Biochemist: The target is an NAD-dependent epimerase/dehydratase domain-containing protein from Aspergillus.

Target sequence: MTHNILITGGSGYLGGTMLARWKTANLPAYGQLYALVRSPDQAEAVKAYGAEPLFLNLDARDEVLQALCDRAITIVYYLIDVYKGDRQINLLEGLAQVKKKTGHEVHFLHTGGAKQFSSHVGMPTDRNISDLDPALYSLQRSAHGPHQFLSDSVKVNCDIIDTAEELGVHSYIFVPCAVFGKGEGFGNQVSIQDATIVQAAQKLRQVYKVDSGSPVWPVCHVADTAELYLQLLRKMLLGEKIGSGKNGYYLASSGLLAWDQIYSAISAALARRNIVDSDAVQDAREGTLDQMGQALDVEPSSVPVLLGGKCTFVSEHGKQIGWVPQYAPEEFVRCMDEEVERILDDLATNARASIR

Starting binder: RRRDFSAEFLRQLLQYLRKYFDDVDEDDLRRVDFINDDDDDDDDYYYFEFEDNDGNYLLFIYNKKSQKFYKFPFFLFNIYN

Here is the predicted structure of the unmutated complex.
Amino acid sequence: MTHNILITGGSGYLGGTMLARWKTANLPAYGQLYALVRSPDQAEAVKAYGAEPLFLNLDARDEVLQALCDRAITIVYYLIDVYKGDRQINLLEGLAQVKKKTGHEVHFLHTGGAKQFSSHVGMPTDRNISDLDPALYSLQRSAHGPHQFLSDSVKVNCDIIDTAEELGVHSYIFVPCAVFGKGEGFGNQVSIQDATIVQAAQKLRQVYKVDSGSPVWPVCHVADTAELYLQLLRKMLLGEKIGSGKNGYYLASSGLLAWDQIYSAISAALARRNIVDSDAVQDAREGTLDQMGQALDVEPSSVPVLLGGKCTFVSEHGKQIGWVPQYAPEEFVRCMDEEVERILDDLATNARASIR
Amino acid sequence: RRRDFSAEFLRQLLQYLRKYFDDVDEDDLRRVDFINDDDDDDDDYYYFEFEDNDGNYLLFIYNKKSQKFYKFPFFLFNIYN
Repeated sequence: MTHNILITGGSGYLGGTMLARWKTANLPAYGQLYALVRSPDQAEAVKAYGAEPLFLNLDARDEVLQALCDRAITIVYYLIDVYKGDRQINLLEGLAQVKKKTGHEVHFLHTGGAKQFSSHVGMPTDRNISDLDPALYSLQRSAHGPHQFLSDSVKVNCDIIDTAEELGVHSYIFVPCAVFGKGEGFGNQVSIQDATIVQAAQKLRQVYKVDSGSPVWPVCHVADTAELYLQLLRKMLLGEKIGSGKNGYYLASSGLLAWDQIYSAISAALARRNIVDSDAVQDAREGTLDQMGQALDVEPSSVPVLLGGKCTFVSEHGKQIGWVPQYAPEEFVRCMDEEVERILDDLATNARASIR
Repeated sequence: RRRDFSAEFLRQLLQYLRKYFDDVDEDDLRRVDFINDDDDDDDDYYYFEFEDNDGNYLLFIYNKKSQKFYKFPFFLFNIYN
């Protein structure tokens, strides 16, 4: 059985790093790698990684079904968005048609995020929650919070799992967390989490923390995150039975850090560069969330969700299938000077920032 | 899907896009996609996306109550695109 692979988000931080590591990943044999692209420049760039560019409107159901069937695509890695499920459902239906036509097993990997497993949606944080926890789907189905887009995205994950099961597609919820390190792709190379903290602090000349106390969050180097994507792919290409569906959660984390450690490291690095007035991290107080919202061009109510919260989700599933992270959580803090310089260079180059 | 918006709203929209794109004029507003979900009629937001000729892209929202545009908080989900 020969798999043909469609990846999305190849110009992004995670997808680009995965593509950059593709040729050296010692992947089992596969047929064709397709990369979804939006522009002629992206189409040219992905060819360097051995991918055939694919222009496809994911909102057009019949076009999606036709494109997947014509190419016998059996594995889809979805790294675009999480707030609506329509595109993912179209892809799942296309995979189901490929399965019917070919008799081959088909796989759909959806990329979510650690905020979906956090205090922001009412997940338990008084204990560690394993990505192998048999109650995880049930916890996710009943989770909700005040932030509309985040709450909707949790429902999308659950709907993807249900629809995939109904259609006979193996589904996987891949969960990146607070990711750090230099991206290796042709597009975005900077951490979005750290860039958001730096952007707010630069405009206000002060690093603010948004939580009382010192909540913890899962972290992972971008290279280790990309390797978990590739390890899952190896297992799919080998036809190995790995957890899928309601048992298909995979957190890419090497451990937990306190937000205070992250904020303190950023503040120190920015102070050494005269970007902020002090290396002291201040508590967000009356009016601070409004100023931060203005600095980030987001609603003030989104700021605590973007820059904080508690998440005790822990990675066991990836390690069970042979994933071995190479960067300890302490690297997040140790490498902060390089991280901040990369972010500041990126912000200066893209003064009228656009979403990549 | 296209909606009819007031001249005042379209002026606000154009001003907002000019924060992020240098060459946007009134003709470019035809390329702004309104992407509300059909089952979100009671949603407090309009959702938009815009892509210029160079492939630069912005997903953004309008809060109907506050009458302000904001970036979509895309980075909430660790999808780093």

Structural biologist: All structures and binding effects here come from computation rather than measurement.

Biochemist: How do phenylalanine in place of the binder's Tyr57 and valine in place of Ile61 affect target recognition?

Structural biologist: Predicted recognition is essentially unchanged, so the start remains the working design. On strand 2, residue 57 loses its backbone hydrogen bond to target Ile355 and only grazes target Arg38. Valine still reaches target Phe149, perhaps preserving enough hydrophobic contact.

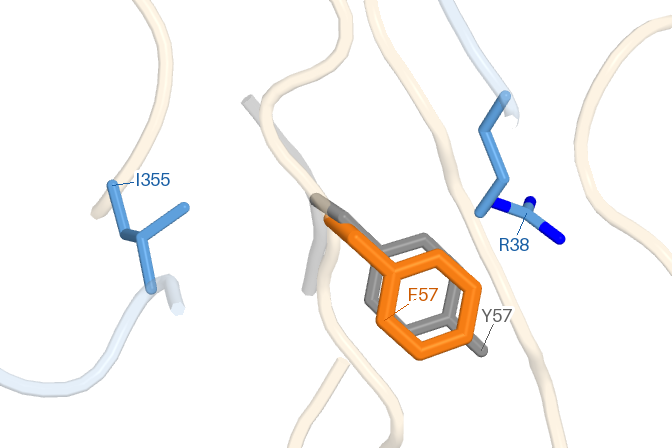
Phenylalanine in place of Tyr57 beside target Arg38 and Ile355, with the old side chain gray, the new orange and target residues blue. Dashes in these pictures mark polar contacts in a single prediction; only those that persist from model to model count as bonds in the text.

Biochemist: What happens to binding with histidines in place of Phe69 and Tyr70?

Structural biologist: It likely falls sharply, and the model finds no reliable placement for this variant. On strand 3, Phe69 hardly meets the target, whereas Tyr70 lies across target Asp297, Val298 and Glu299. Losing that broad ring is the likelier cause, though neither mutation is isolated.

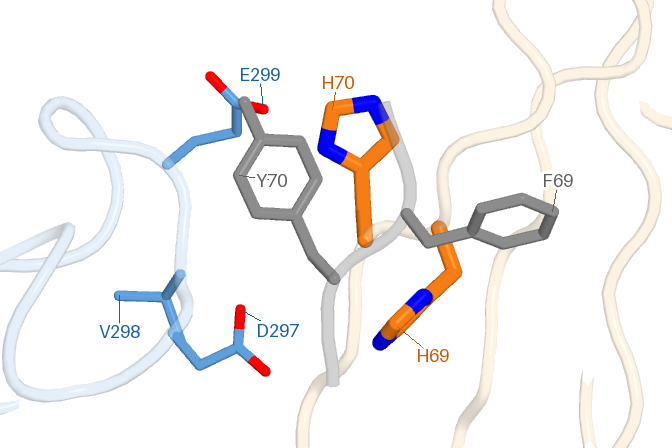
Histidines in place of Phe69 and Tyr70, with target Asp297, Val298 and Glu299.

Biochemist: How do proline in place of Lys19 and methionine in place of Phe72 change binding?

Structural biologist: They leave predicted binding as is. Helix 1 loses a salt bridge to target Asp297, while the loop methionine keeps target Phe149 but releases Tyr83. The binder shifts, and a new salt bridge from its Glu49 to target Arg87 may compensate.

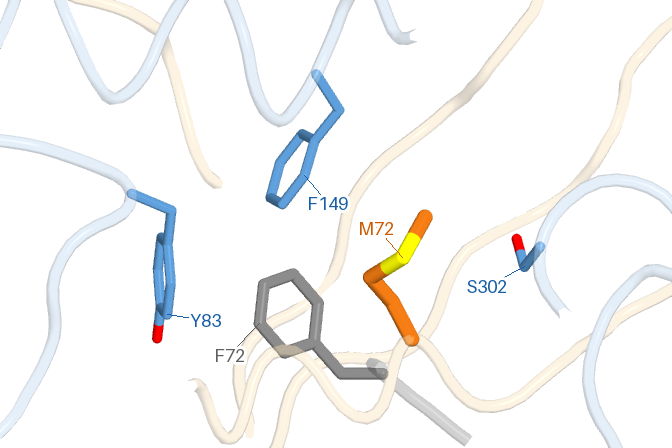
Methionine in place of Phe72, with target Tyr83, Phe149 and Ser302.

Biochemist: Do glycine in place of Tyr70 and tyrosine in place of Leu76 make a stronger or weaker binder?

Structural biologist: A weaker one, by prediction. Glycine has no side chain to cover target residues 297–299. In helix 3, Leu76 nestles against target Lys115, His147, Val305 and Leu306, but the bulkier tyrosine finds no stable partner. Either loss could matter.

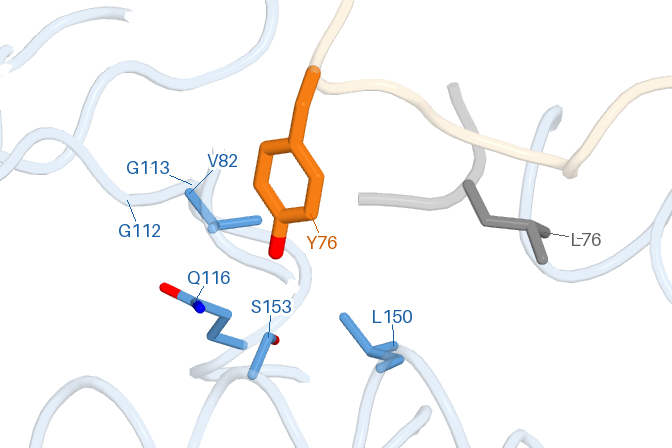
Tyrosine in place of Leu76 near target Val82, Gln116 and Leu150, with the old binder overlaid on the new pose.

Biochemist: Is the target held more firmly with tyrosine in place of Phe69 and arginine in place of Lys71?

Structural biologist: No, about as firmly in the model. Residue 69 stays peripheral. Arginine keeps the backbone hydrogen bond to target Asp297 and adds a bond to target Leu296's backbone. However, the binder's Tyr45 and Ile61 leave target Phe149, possibly cancelling the gain.

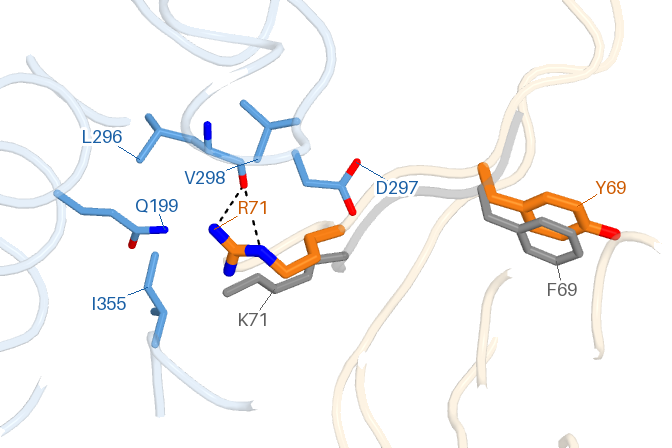
Tyrosine in place of Phe69 and arginine in place of Lys71, with target Leu296, Asp297 and Ile355.

Biochemist: What do leucine in place of Lys71 and glutamate in place of Phe77 do for recognition?

Structural biologist: Predicted recognition improves, and this becomes the working design. Leucine preserves the backbone bond to target Asp297. Residue 77 leaves target Val82, Phe149, Leu150 and Ser153 for Ile192, while the binder's Phe74 gains target His147 and Val305. Glutamate is an unlikely hydrophobic partner, so the benefit may come from the binder's repositioning.

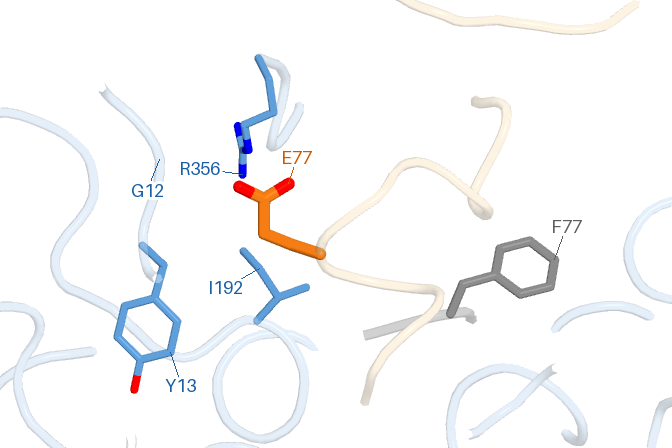
Glutamate in place of Phe77 near target Tyr13, Ile192 and Arg356, with the old binder overlaid on the new pose.

Biochemist: Where does binding go with aspartate in place of Tyr20 and glutamine in place of Glu51?

Structural biologist: Likely down. Tyr20's hydrogen bond to target Asp297 disappears, and the aspartate, whose charge would repel that residue, contacts target Arg352 instead. On strand 1, neutral glutamine cannot keep the salt bridge to target Arg38.

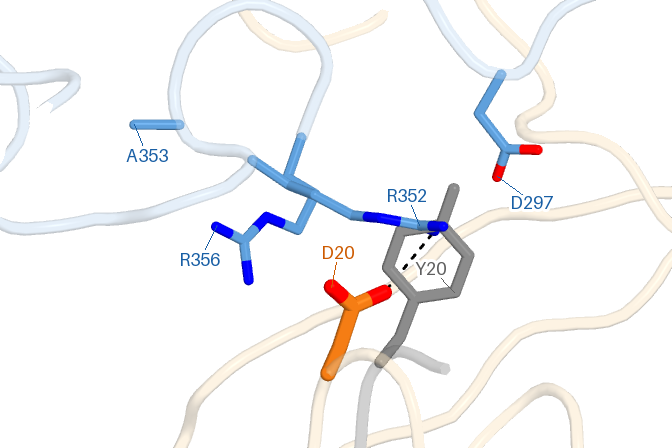
Aspartate in place of Tyr20, with target Asp297 and Arg352.

Biochemist: What is the effect of threonine in place of Leu71 and histidine in place of Leu76?

Structural biologist: Expected binding holds steady. Threonine keeps the backbone bond to target Asp297 and adds another hydrogen bond there. Residue 76, which contacts target Leu79, Ile80 and Thr111 in the working design, moves to Ile192 and bonds to Arg356's backbone, apparently an even trade.

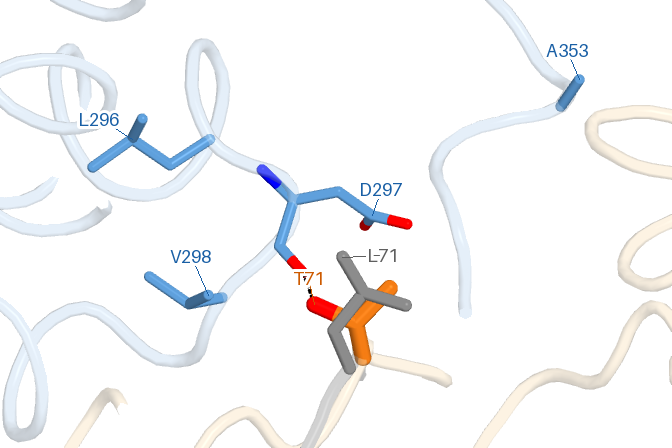
Threonine in place of Leu71, with target Leu296, Asp297 and Val298.

Biochemist: Stronger or weaker with tyrosines in place of Phe75 and Ile79?

Structural biologist: Neither; predicted binding is equivalent. Residue 75 moves from target Ile192 to Leu306. Residue 79 gives up target Val82, Gly113 and Gln116 and a backbone bond to Lys115. The binder's Ile61 and Pro73 regain target Phe149, which may offset that.

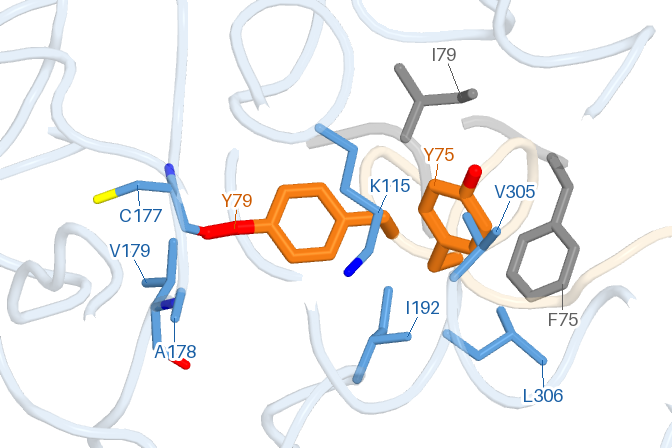
Tyrosines in place of Phe75 and Ile79 near target Lys115, Ile192 and Leu306, with the old binder overlaid on the new pose.

Biochemist: Do leucine in place of Lys19 and serine in place of Tyr80 tighten the hold?

Structural biologist: No, the modelled hold is similar. The salt bridge to target Asp297 again looks dispensable. Small serine loses Tyr80's contacts with target Leu14, Pro176 and Val179 and its backbone bond to Ala178, but renewed contact with target Phe149 may compensate.

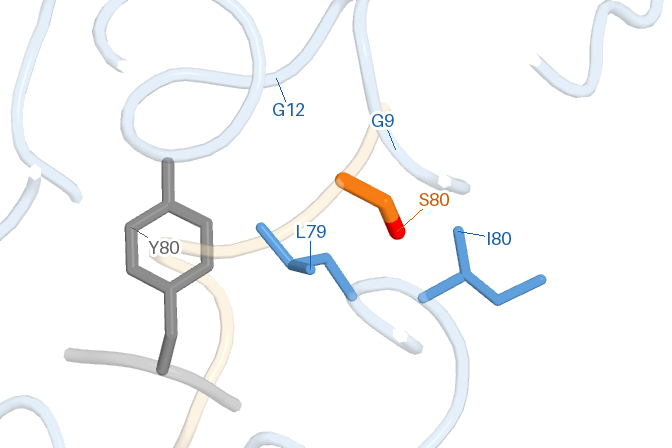
Serine in place of Tyr80 near target Gly12, Leu79 and Ile80, with the old binder overlaid on the new pose.

Biochemist: How does recognition respond to lysine in place of Glu51 and leucine in place of Pro73?

Structural biologist: It is predicted to suffer. Leucine keeps the loop against target Val298 and Leu306, but lysine reverses the charge facing target Arg38 and loses the salt bridge. That bridge also vanishes harmlessly in the previous variant, so helix 3's lost backbone bonds to target Lys115 or the new loop residue may contribute.

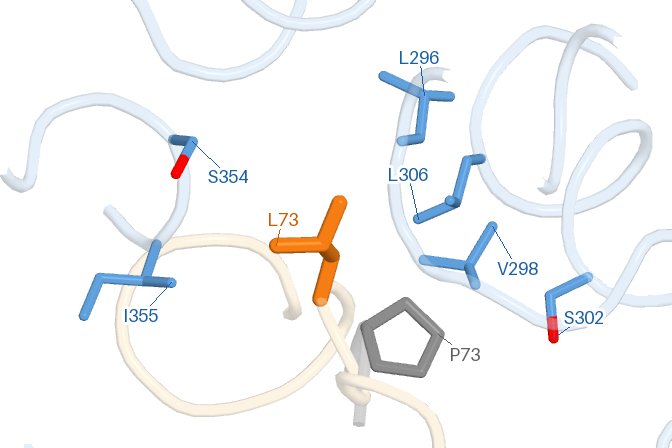
Leucine in place of Pro73, with target Val298, Ser302 and Leu306.

Biochemist: What happens with lysine in place of Tyr20 and leucine in place of Tyr70?

Structural biologist: Binding likely drops. Lysine forms a salt bridge with target Asp297, but the binder's neighboring Lys19 loses its own. Leucine still touches target Val298 and Glu299. The contacts don't clearly explain the drop, though tyrosine's flat ring may fit better at either position.

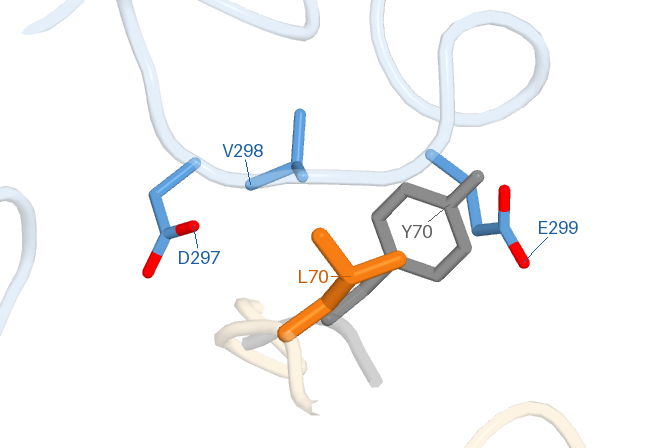
Leucine in place of Tyr70, with target Asp297, Val298 and Glu299.

Biochemist: How do asparagine in place of Phe75 and methionine in place of Tyr80 alter binding?

Structural biologist: They leave computed binding about the same. Polar asparagine lets go of target Ile192, while methionine leaves Tyr80's partners and settles there, plausibly replacing the lost hydrophobic contact.

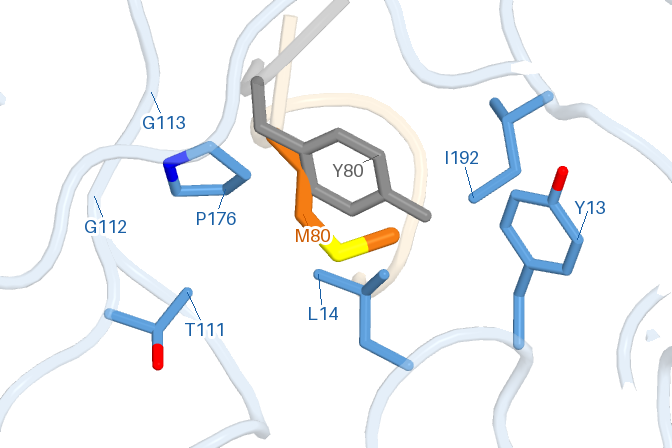
Methionine in place of Tyr80, with target Leu14, Pro176 and Ile192.

Biochemist: Is the variant with phenylalanine in place of Glu49 and tryptophan in place of Phe74 stronger or weaker?

Structural biologist: Neither, by prediction. Residue 49, on strand 1, has no lasting target contact before or after. The larger tryptophan leaves target His147, Ser302, Val305 and Leu306 for Ile192, while the binder's Phe75 takes over target Val305 and Leu306. The rings seem to trade jobs.

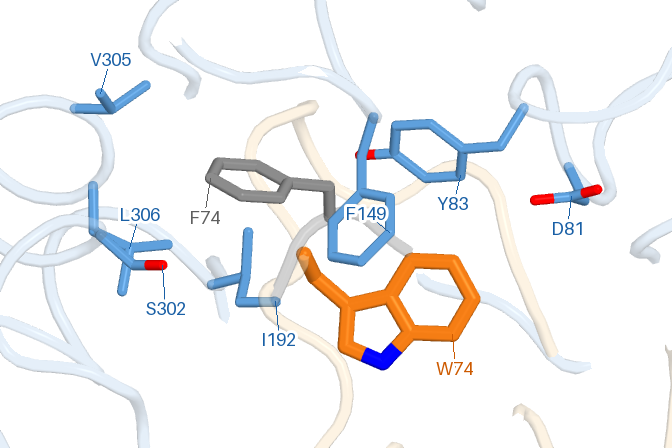
Tryptophan in place of Phe74, with target Ile192, Val305 and Leu306.

Biochemist: Is binding firmer with methionine in place of Leu58 and valine in place of Leu59?

Structural biologist: No, it is expected to be just as firm. Methionine loosens the contact with target Ile355, and shorter valine loses faint contacts with target Tyr83 and Ile355. These strand 2 contacts appear to contribute little.

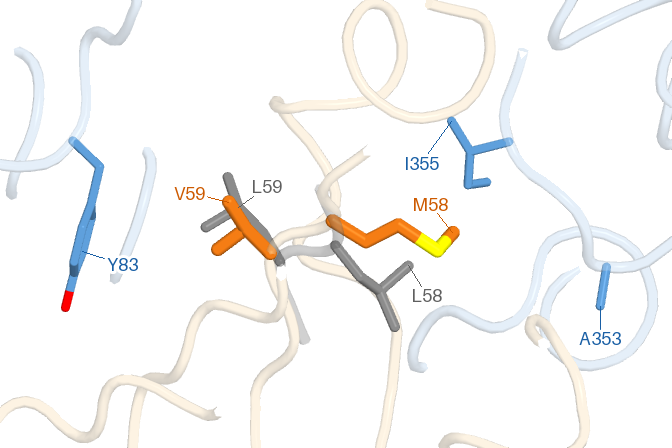
Methionine in place of Leu58 and valine in place of Leu59, with target Tyr83 and Ile355.

Biochemist: How is recognition affected by proline in place of Leu59 and tyrosine in place of Phe75?

Structural biologist: It improves in the prediction, making this the working design. Proline makes no lasting target contact, while tyrosine leaves target Ile192 and hydrogen-bonds to Arg356. As the binder shifts, its Ile35, Glu49 and Ile61 gain target Lys84, Arg87 and Phe149, respectively. Tyrosine at 75 brings no gain when paired with tyrosine at 79, so it cannot take sole credit.

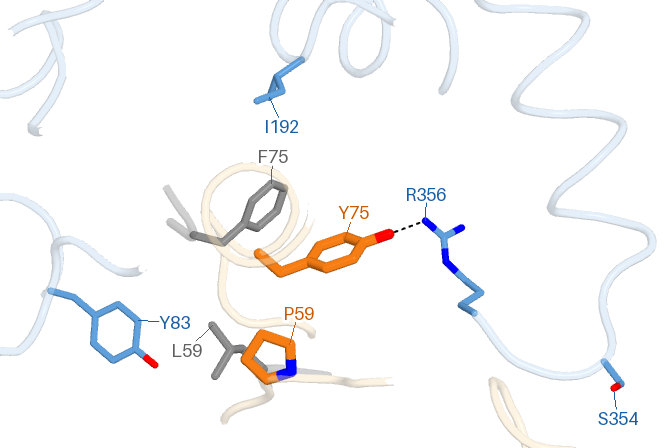
Proline in place of Leu59 and tyrosine in place of Phe75, with target Tyr83, Ile192 and Arg356.

Biochemist: Which design is best overall?

Structural biologist: That one, with Pro59, Leu71, Tyr75 and Glu77. Its modelled interface is confident, and it is predicted to bind better than the start.

Final binder: RRRDFSAEFLRQLLQYLRKYFDDVDEDDLRRVDFINDDDDDDDDYYYFEFEDNDGNYLPFIYNKKSQKFYLFPFYLENIYN

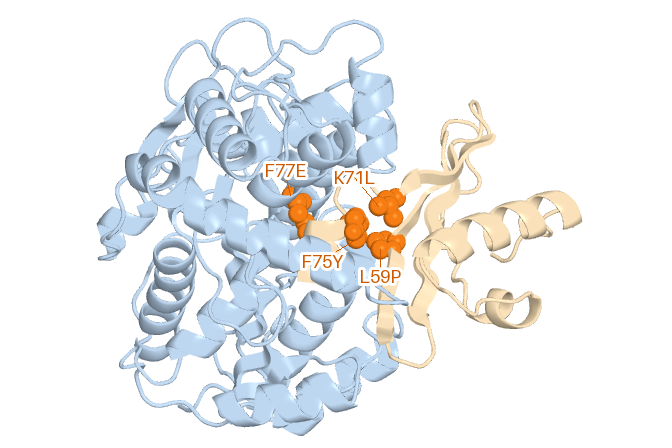
The final complex, with the target pale blue, the binder pale orange and side chains differing from the start as orange spheres.

Biochemist: What does this target want from a binder?

Structural biologist: The predictions favor engaging target residues 297–299 with tyrosines at binder positions 20 and 70, supported by hydrogen bonds from Tyr16, Tyr45 and Asn63. Position 71 bonds through its backbone and accepts varied side chains. They also favor hydrophobic residues at binder positions 61 and 72–74 around target Phe149, and acidic ones near target Arg38 and Arg87. Helix 3 is adaptable, with Tyr75 and Glu77 in the best combination.

The predictions disfavor replacing the binder's Tyr20, Tyr70 or Glu51, since every such variant fares worse. Mutations always come in pairs, however, so each position's role remains an inference.